Interviewer: The target is a bacterial helix-turn-helix transcriptional regulator: MSIDYSVIGKRIQEIRKKCGLTQERLAEKLSVSVGYISQLERGITRVNLDTLSNISSELDCDIIYFLTDVTINDKNFLNDELAKIFNDMNSSQRKMLLEIAEIIKKRTAY

The starting design is an 83-residue minibinder: SERLERAVRRAIRLFRRALRYLDRAIAEAKRGGGGSPEAAREYRIYARLALIHMARVAKRIPPDDEPAKRVFREGLREVDLEQ

Predicted structure:
């Protein structure tokens, strides 16, 4: 039903350590407190997708790695996140989103 | 900016990886006649995650940052042509 944030947090810690970064250094790169990083890695604070995307970019890893084998049975969560992003986009960004969707759609159609 | 351009290039690289997971899930769903409910579920999950990831990247690009927009479009075109 809900996302297991403790699993996501552990994966953030694992990749951070593989990159040789301290919690302090990652916090600096993301412009957040070190306490926030600590709480994310322990699953105490629920990471949102925007923050998770920033983390994946800084750590050069797949966002899918953080979410693979996590219980994502609630389709509403992913749809809600997509709707929030779309609503905040301007027309130029929405055109970019449509281009992305076409690339994904081509793969699923064939 | 050069910093945003680097971020966009990294995001395209991660998108390429996400598409490999999607391709794997699609191939699994196409195997054998009955299909697998797990593969169909994974396919939908991977597709949504890839879309969310790239949508967040697109949201970071200001409309007047032409170099970042160019890197974004060229990266997507390369991914599109590879498949």
């Amino acid at each position: 039903m809900s996302i297991d944030y403790s699993v996501i947090g552990k994966r953030i810690q694992e990749i951070r350590k593989k990159c040789g970064l301290t919690q302090e250094r990652l916090a600096e790169k993301l412009s957040v407190s070190v306490g926030y990083i600590s709480q994310l890695e322990r699953g105490i604070t629920r990471v949102n997708l925007d923050t998770l995307s920033n983390i994946s970019s800084e750590l050069d890893c797949d966002i899918i790695y953080f979410l693979t084998d996590v219980t994502i049975n609630d389709k509403n969560f992913l749809n809600d996140e997509l709707a929030k992003i779309f609503n905040d986009m301007n027309s130029s960004q929405r055109k970019m989103l449509l281009e992305i969707a076409e690339i994904i759609k081509k793969r699923t159609a064939y | 900016s050069e910093r945003l351009e680097r971020a966009v290039r990294r995001a395209i690289r991660l998108f390429r990886r996400a598409l490999r997971y999607l391709d794997r899930a699609i191939a699994e769903a196409k195997r054998g006649g009955g299909g697998s409910p797990e593969a169909a579920r994974e396919y939908r999950i991977y597709a949504r995650l890839a879309l969310i990831h790239m949508a967040r990247v697109a949201k970071r690009i200001p409309p007047d940052d032409e170099p970042a927009k160019r890197v974004f479009r060229e990266g997507l075109r390369e991914v599109d042509l590879e498949q």

Where do they meet?

Designer: The binder's three helices cover a largely hydrophobic surface that includes target L78, L82, I85, M96, L97, I100 and I104. Around it, salt bridges reach target D50, D60, D88, K106 and R107. All the structures and outcomes here are computed predictions, with no experimental check.

Interviewer: What does A55I do in the binder's second helix?

Designer: Predicted affinity falls. The alanine only grazes target I85, M89, L97 and I100, and with isoleucine the binder has no reliable placement. The surroundings are hydrophobic, but probably too tight for a branched side chain.

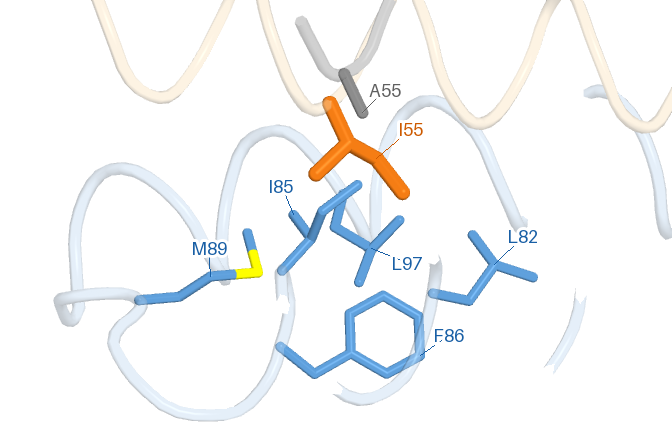
A55I near target I85, M89 and L97, with the old side chain gray, the new one orange and target residues blue. The close-ups each come from a single predicted structure, whose polar contacts are dashed; the discussion ignores those that don't recur across predictions.

Interviewer: And D23Y, in the first helix?

Designer: That candidate is predicted to bind worse. The aspartate forms a salt bridge with target R107, which neutral tyrosine cannot reproduce. Losing that charge pair may be why the pose becomes uncertain.

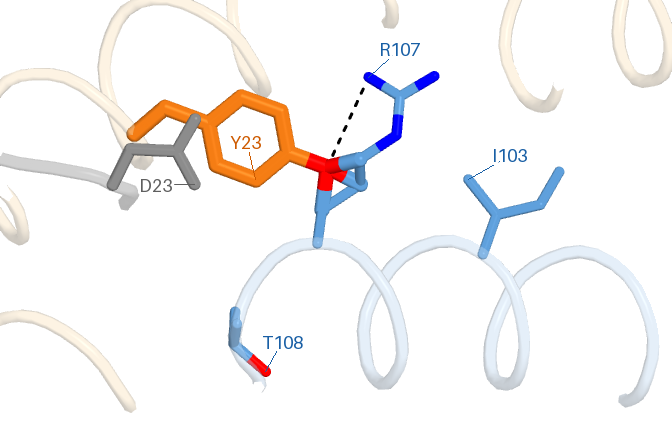
D23Y beside target I103, R107 and T108.

Interviewer: What about R17N with A58S?

Designer: It is less likely to bind, by the model. Binder R17 rests against target D62, and A58 against target M96. Asparagine gives up reach and charge, while serine puts a hydroxyl beside a nonpolar side chain. Either could explain the lack of a clear pose.

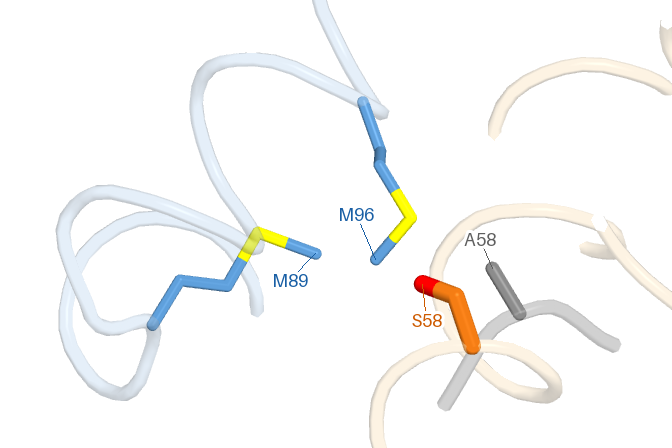
A58S with target M89 and M96.

Interviewer: How do M54R and L76A fare together?

Designer: The result is expected to be a weaker binder, with no settled position. Both original residues touch target I100, and L76, on the third helix, also meets target I103. Adding charge and removing hydrophobic bulk could each spoil that patch.

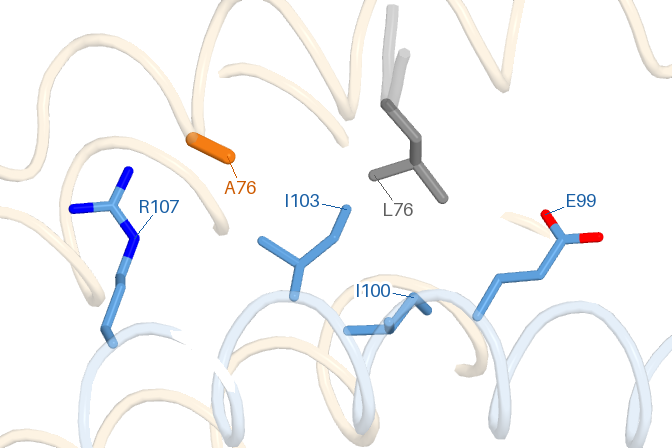
L76A, laid onto the earlier design's pose, near target I100 and I103.

Interviewer: Suppose the edits are A47W and M54E.

Designer: Predicted affinity falls, and the docking is unclear. Binder A47 just brushes target I104, so tryptophan may not fit, while glutamate brings a charge to where methionine covers target I100. The two effects cannot be separated here.

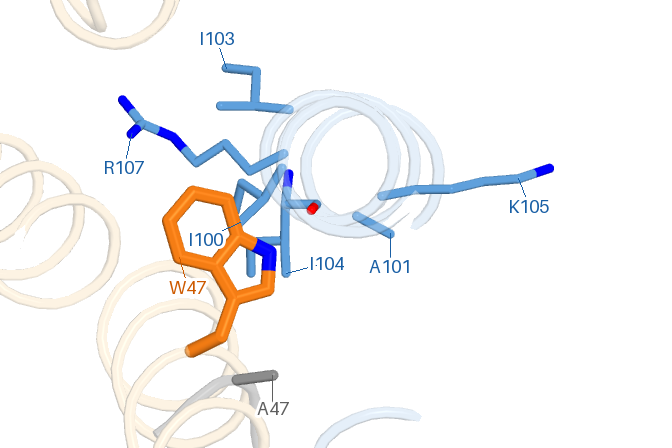
A47W, overlaid on the earlier pose, among target I100, A101 and I104.

Interviewer: What comes of I26S with D80F?

Designer: Predicted affinity is about unchanged, so the starting design remains the current lead. Serine loosens the contact that I26 makes with target R107 and T108. Phenylalanine lies against target I103 and K106 but gives up the aspartate's salt bridge to that lysine. Elsewhere, the first helix gains target I103 and loses contacts at target D62 and I64, so gains and losses may cancel.

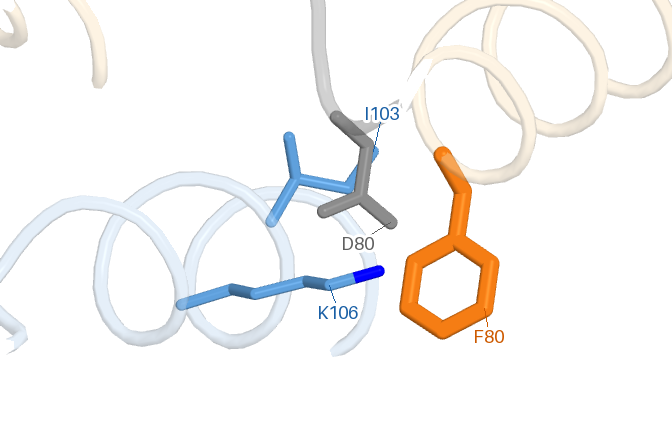
D80F beside target I103 and K106.

Interviewer: And K30R with P63A?

Designer: This candidate is predicted to bind better and becomes the current lead, so both edits carry forward. Arginine lies against target Y110, as lysine does. In the binder's loop, position 63 trades a faint touch on target N90 for one on target S92, and nearby I61 gains a backbone hydrogen bond to target Q93. Removing proline may let the loop settle, though neither edit can be credited alone.

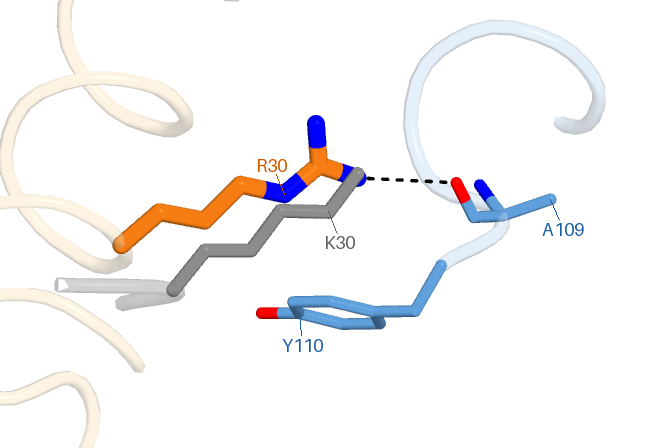
K30R next to target A109 and Y110.

Interviewer: What happens with F15Y?

Designer: Predicted affinity falls sharply. From the first helix, phenylalanine nestles among target I100, I103 and I104, whereas tyrosine yields no dependable pose. The only addition is a hydroxyl, which probably finds neither room nor a hydrogen-bond partner among those isoleucines.

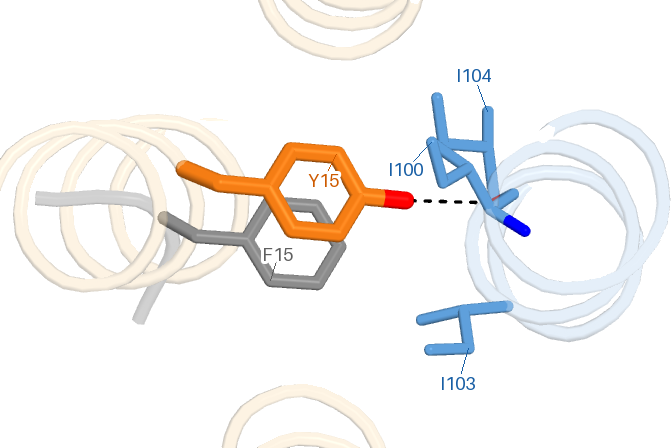
F15Y among target I100, I103 and I104.

Interviewer: How about R10Q with A55V?

Designer: By the model, it is far less likely to bind, and its placement is uncertain. In the current lead, R10 touches target S57 and A55 sits against target I85. Crowding by valine would agree with A55I, but the lost arginine may contribute.

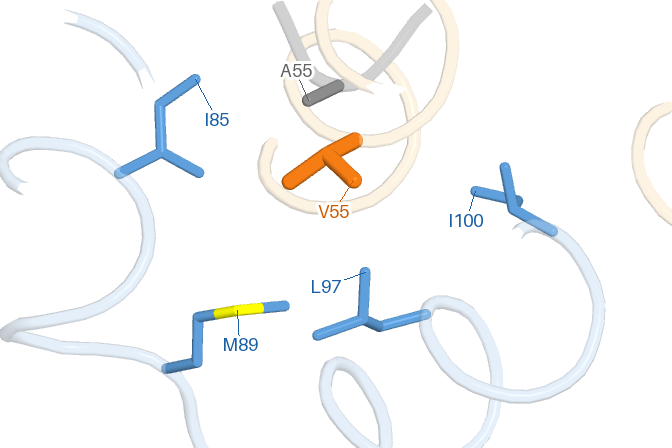
A55V near target I85, M89, L97 and I100.

Interviewer: What does I61T do in the loop?

Designer: The candidate is expected to be a much weaker binder. Isoleucine covers target M96 while its backbone bonds to target Q93. Threonine is smaller and more polar, and no clear pose emerges, suggesting that the hydrophobic contact helps anchor this loop.

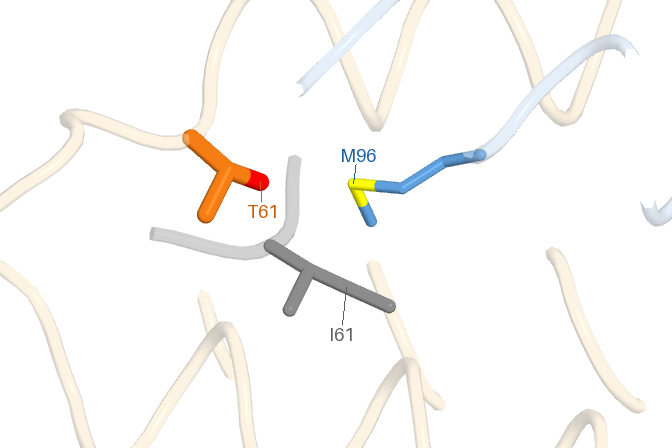
I61T beside target M96.

Interviewer: And Y46F with A58V?

Designer: It is predicted to bind about equally well, and the current lead stays. Phenylalanine keeps tyrosine's contact with target I64 and adds target I63 and L67. Valine extends from target M96 to M89 and Q93. Other contacts shift, with binder Y43 moving from target T108 to I64, so the extra packing may amount to a rearrangement with no net benefit.

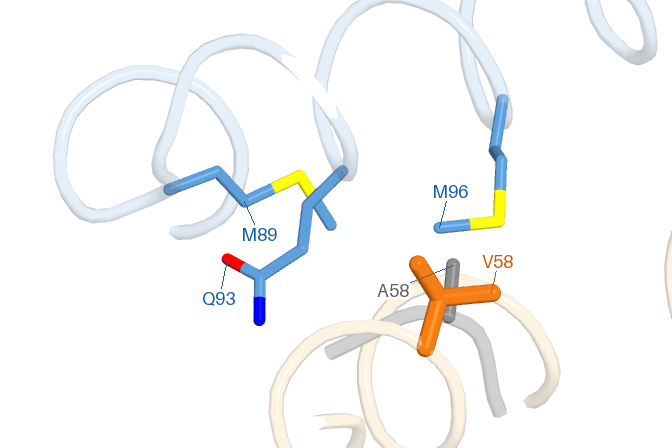
A58V with target M89, Q93 and M96, the old binder laid onto the new pose.

Interviewer: What about M54I with F72Y?

Designer: That pair is predicted to bind worse, without a trustworthy pose. Binder M54 meets target I100, and F72 meets target M96 and I100. Isoleucine branches where methionine is slender and flexible, and tyrosine adds polarity, so either shape or chemistry could be responsible.

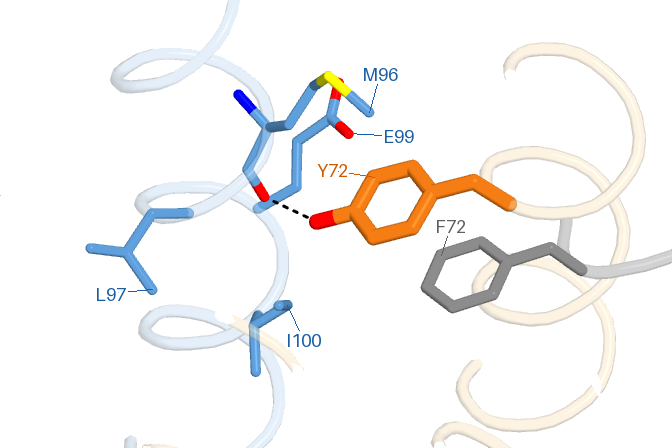
F72Y near target M96, E99 and I100.

Interviewer: How does R17K with Y43F compare?

Designer: Predicted affinity falls. Lysine keeps the salt bridge to target D60, but lacks arginine's hydrogen bond to that residue's backbone and its contact with target D62. Position 43 still touches target T108. Elsewhere, binder R56 loses packing against target D50 and Q83 gains target R107. Arginine's broader hydrogen bonding may matter, though that edit is not isolated.

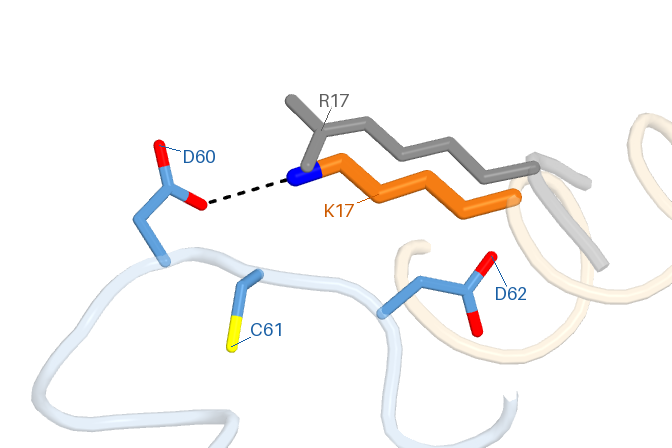
R17K beside target D60, C61 and D62.

Interviewer: And A55L with L76I?

Designer: The model makes this candidate less likely to bind and cannot place it firmly. Leucine adds bulk where alanine meets target I85, and isoleucine reshapes the side chain facing target I103. Limited room at position 55 would fit all three replacements there, although L76I may share the blame.

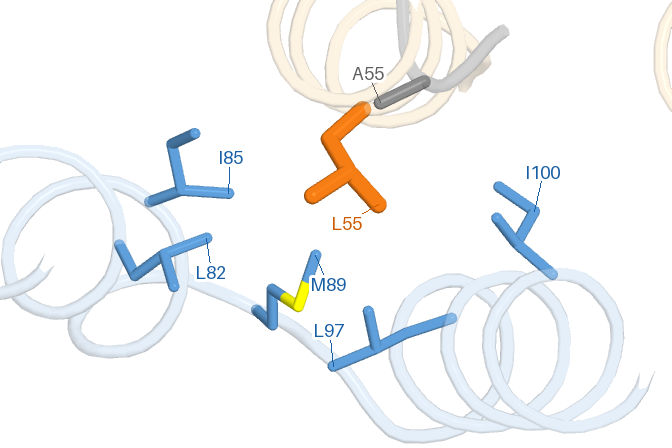
A55L among target L82, I85, M89 and L97.

Interviewer: What do K59T and Q83F give?

Designer: They are expected to give a weaker binder. Threonine keeps the contact with target M89 and the backbone bond to target Q93, but loses lysine's salt bridge to target D88. At the binder's tip, phenylalanine turns a glancing touch on target R107 into packing and a backbone hydrogen bond. That apparently does not repay the lost charge pair.

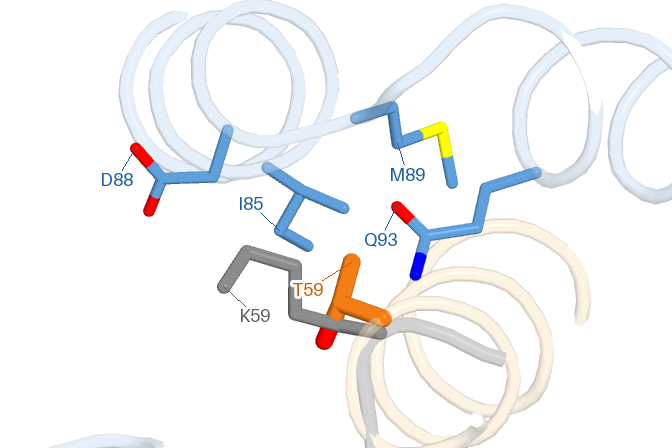
K59T near target D88, M89 and Q93.

Interviewer: What is the effect of L51R?

Designer: It is predicted to bind far worse. This second-helix leucine is surrounded by target L82, L97, I100, A101 and I104. Arginine would have to shed water and bury its charge there, a likely reason why no convincing pose remains.

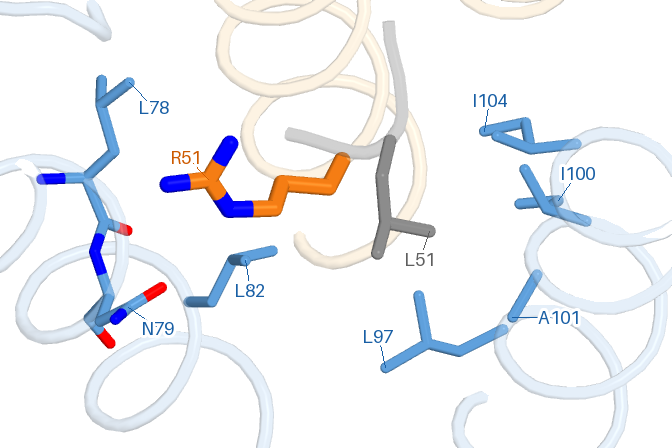
L51R, set onto the earlier pose, among target L82, L97, I100 and I104.

Interviewer: And E42R, on the same helix?

Designer: Predicted affinity rises, and the edit joins the current lead. Neither side chain makes a lasting target contact, though binder I26 and Q83 both gain packing against target R107. Reversing the charge might suit the target's acidic residues at longer range, but the contacts offer no direct explanation.

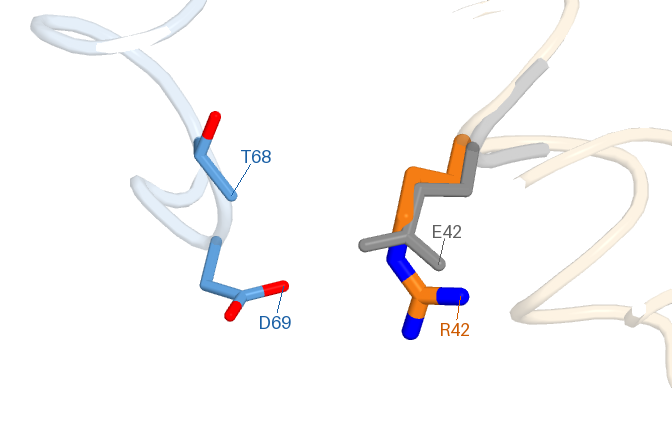
E42R with target T68 and D69.

Interviewer: How about A18W with I26V?

Designer: Predicted affinity holds roughly level, so neither edit is kept. Tryptophan touches target I63, replacing alanine's contact with target I64 and backbone bond to target D62. Valine keeps target T108 but loses R107. Binder L49 and L76 gain contacts while the first helix lets go of target S57, D60 and C61, which looks like an even trade.

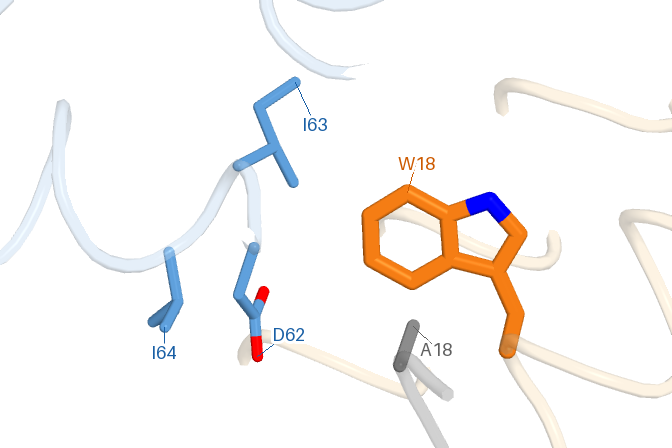
A18W beside target D62, I63 and I64.

Interviewer: What about A18K with I52Y?

Designer: This is expected to be a stronger binder, and it becomes the current lead. Lysine forms a salt bridge with target D62 in place of alanine's contacts. Tyrosine keeps isoleucine's contacts with target L49 and L82, leaves target L78, and adds target D50, E81 and I85. A ring with a polar tip plausibly suits that border of hydrophobic and acidic residues. Neighbors on the second helix gain packing, while contacts with target S57, D60 and C61 are lost. Either edit, or both, may drive the gain.

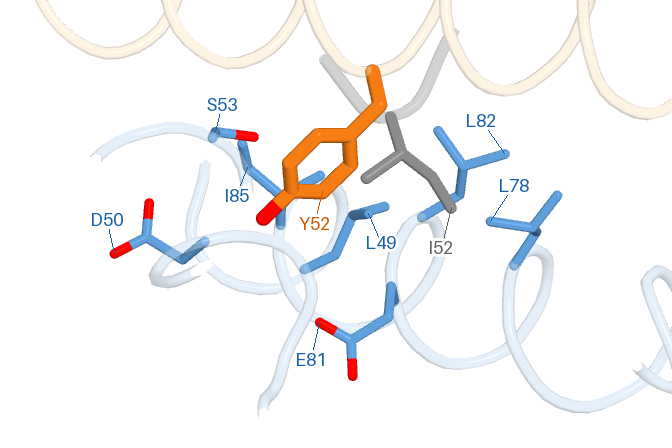
I52Y among target L49, D50, E81, L82 and I85.

Interviewer: Which design is best overall?

Designer: That one, which is predicted to bind far better than the start and has a confidently modelled interface. It carries A18K, K30R, E42R, I52Y and P63A: SERLERAVRRAIRLFRRKLRYLDRAIAEARRGGGGSPEAARRYRIYARLALYHMARVAKRIPADDEPAKRVFREGLREVDLEQ

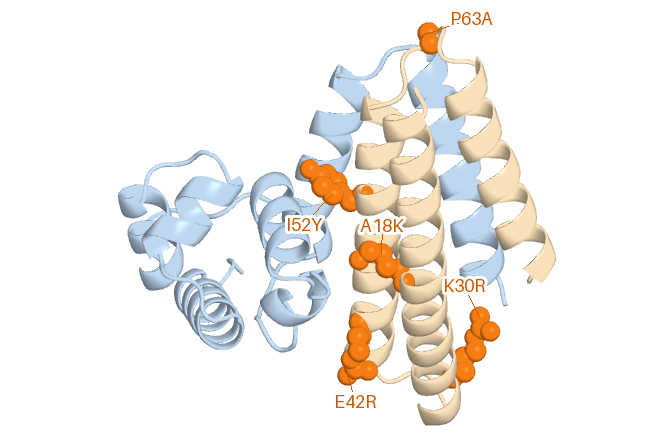
The whole final complex, with the target pale blue, the binder pale orange and side chains that differ from the start as orange spheres.

Interviewer: So what does this target want from a binder?

Designer: The predictions favor a nonpolar center, with binder F15 and L51 against the patch around target I100 and I104, and binder I61 on target M96. Single edits support each of these. Paired edits suggest, less firmly, keeping M54, F72 and L76. Position 55 seems to need alanine's small size, while position 52 has room for tyrosine.

At the rim, they favor complementary charges: binder D23 facing target R107, and probably K59 facing target D88 and K18 facing target D62. Arginine is preferred to glutamate at binder position 42, and R30 with A63 is favored as a pair. They argue against breaking the salt bridges to target R107 and D88, enlarging position 55, or putting a charge, or even a hydroxyl, into the hydrophobic center.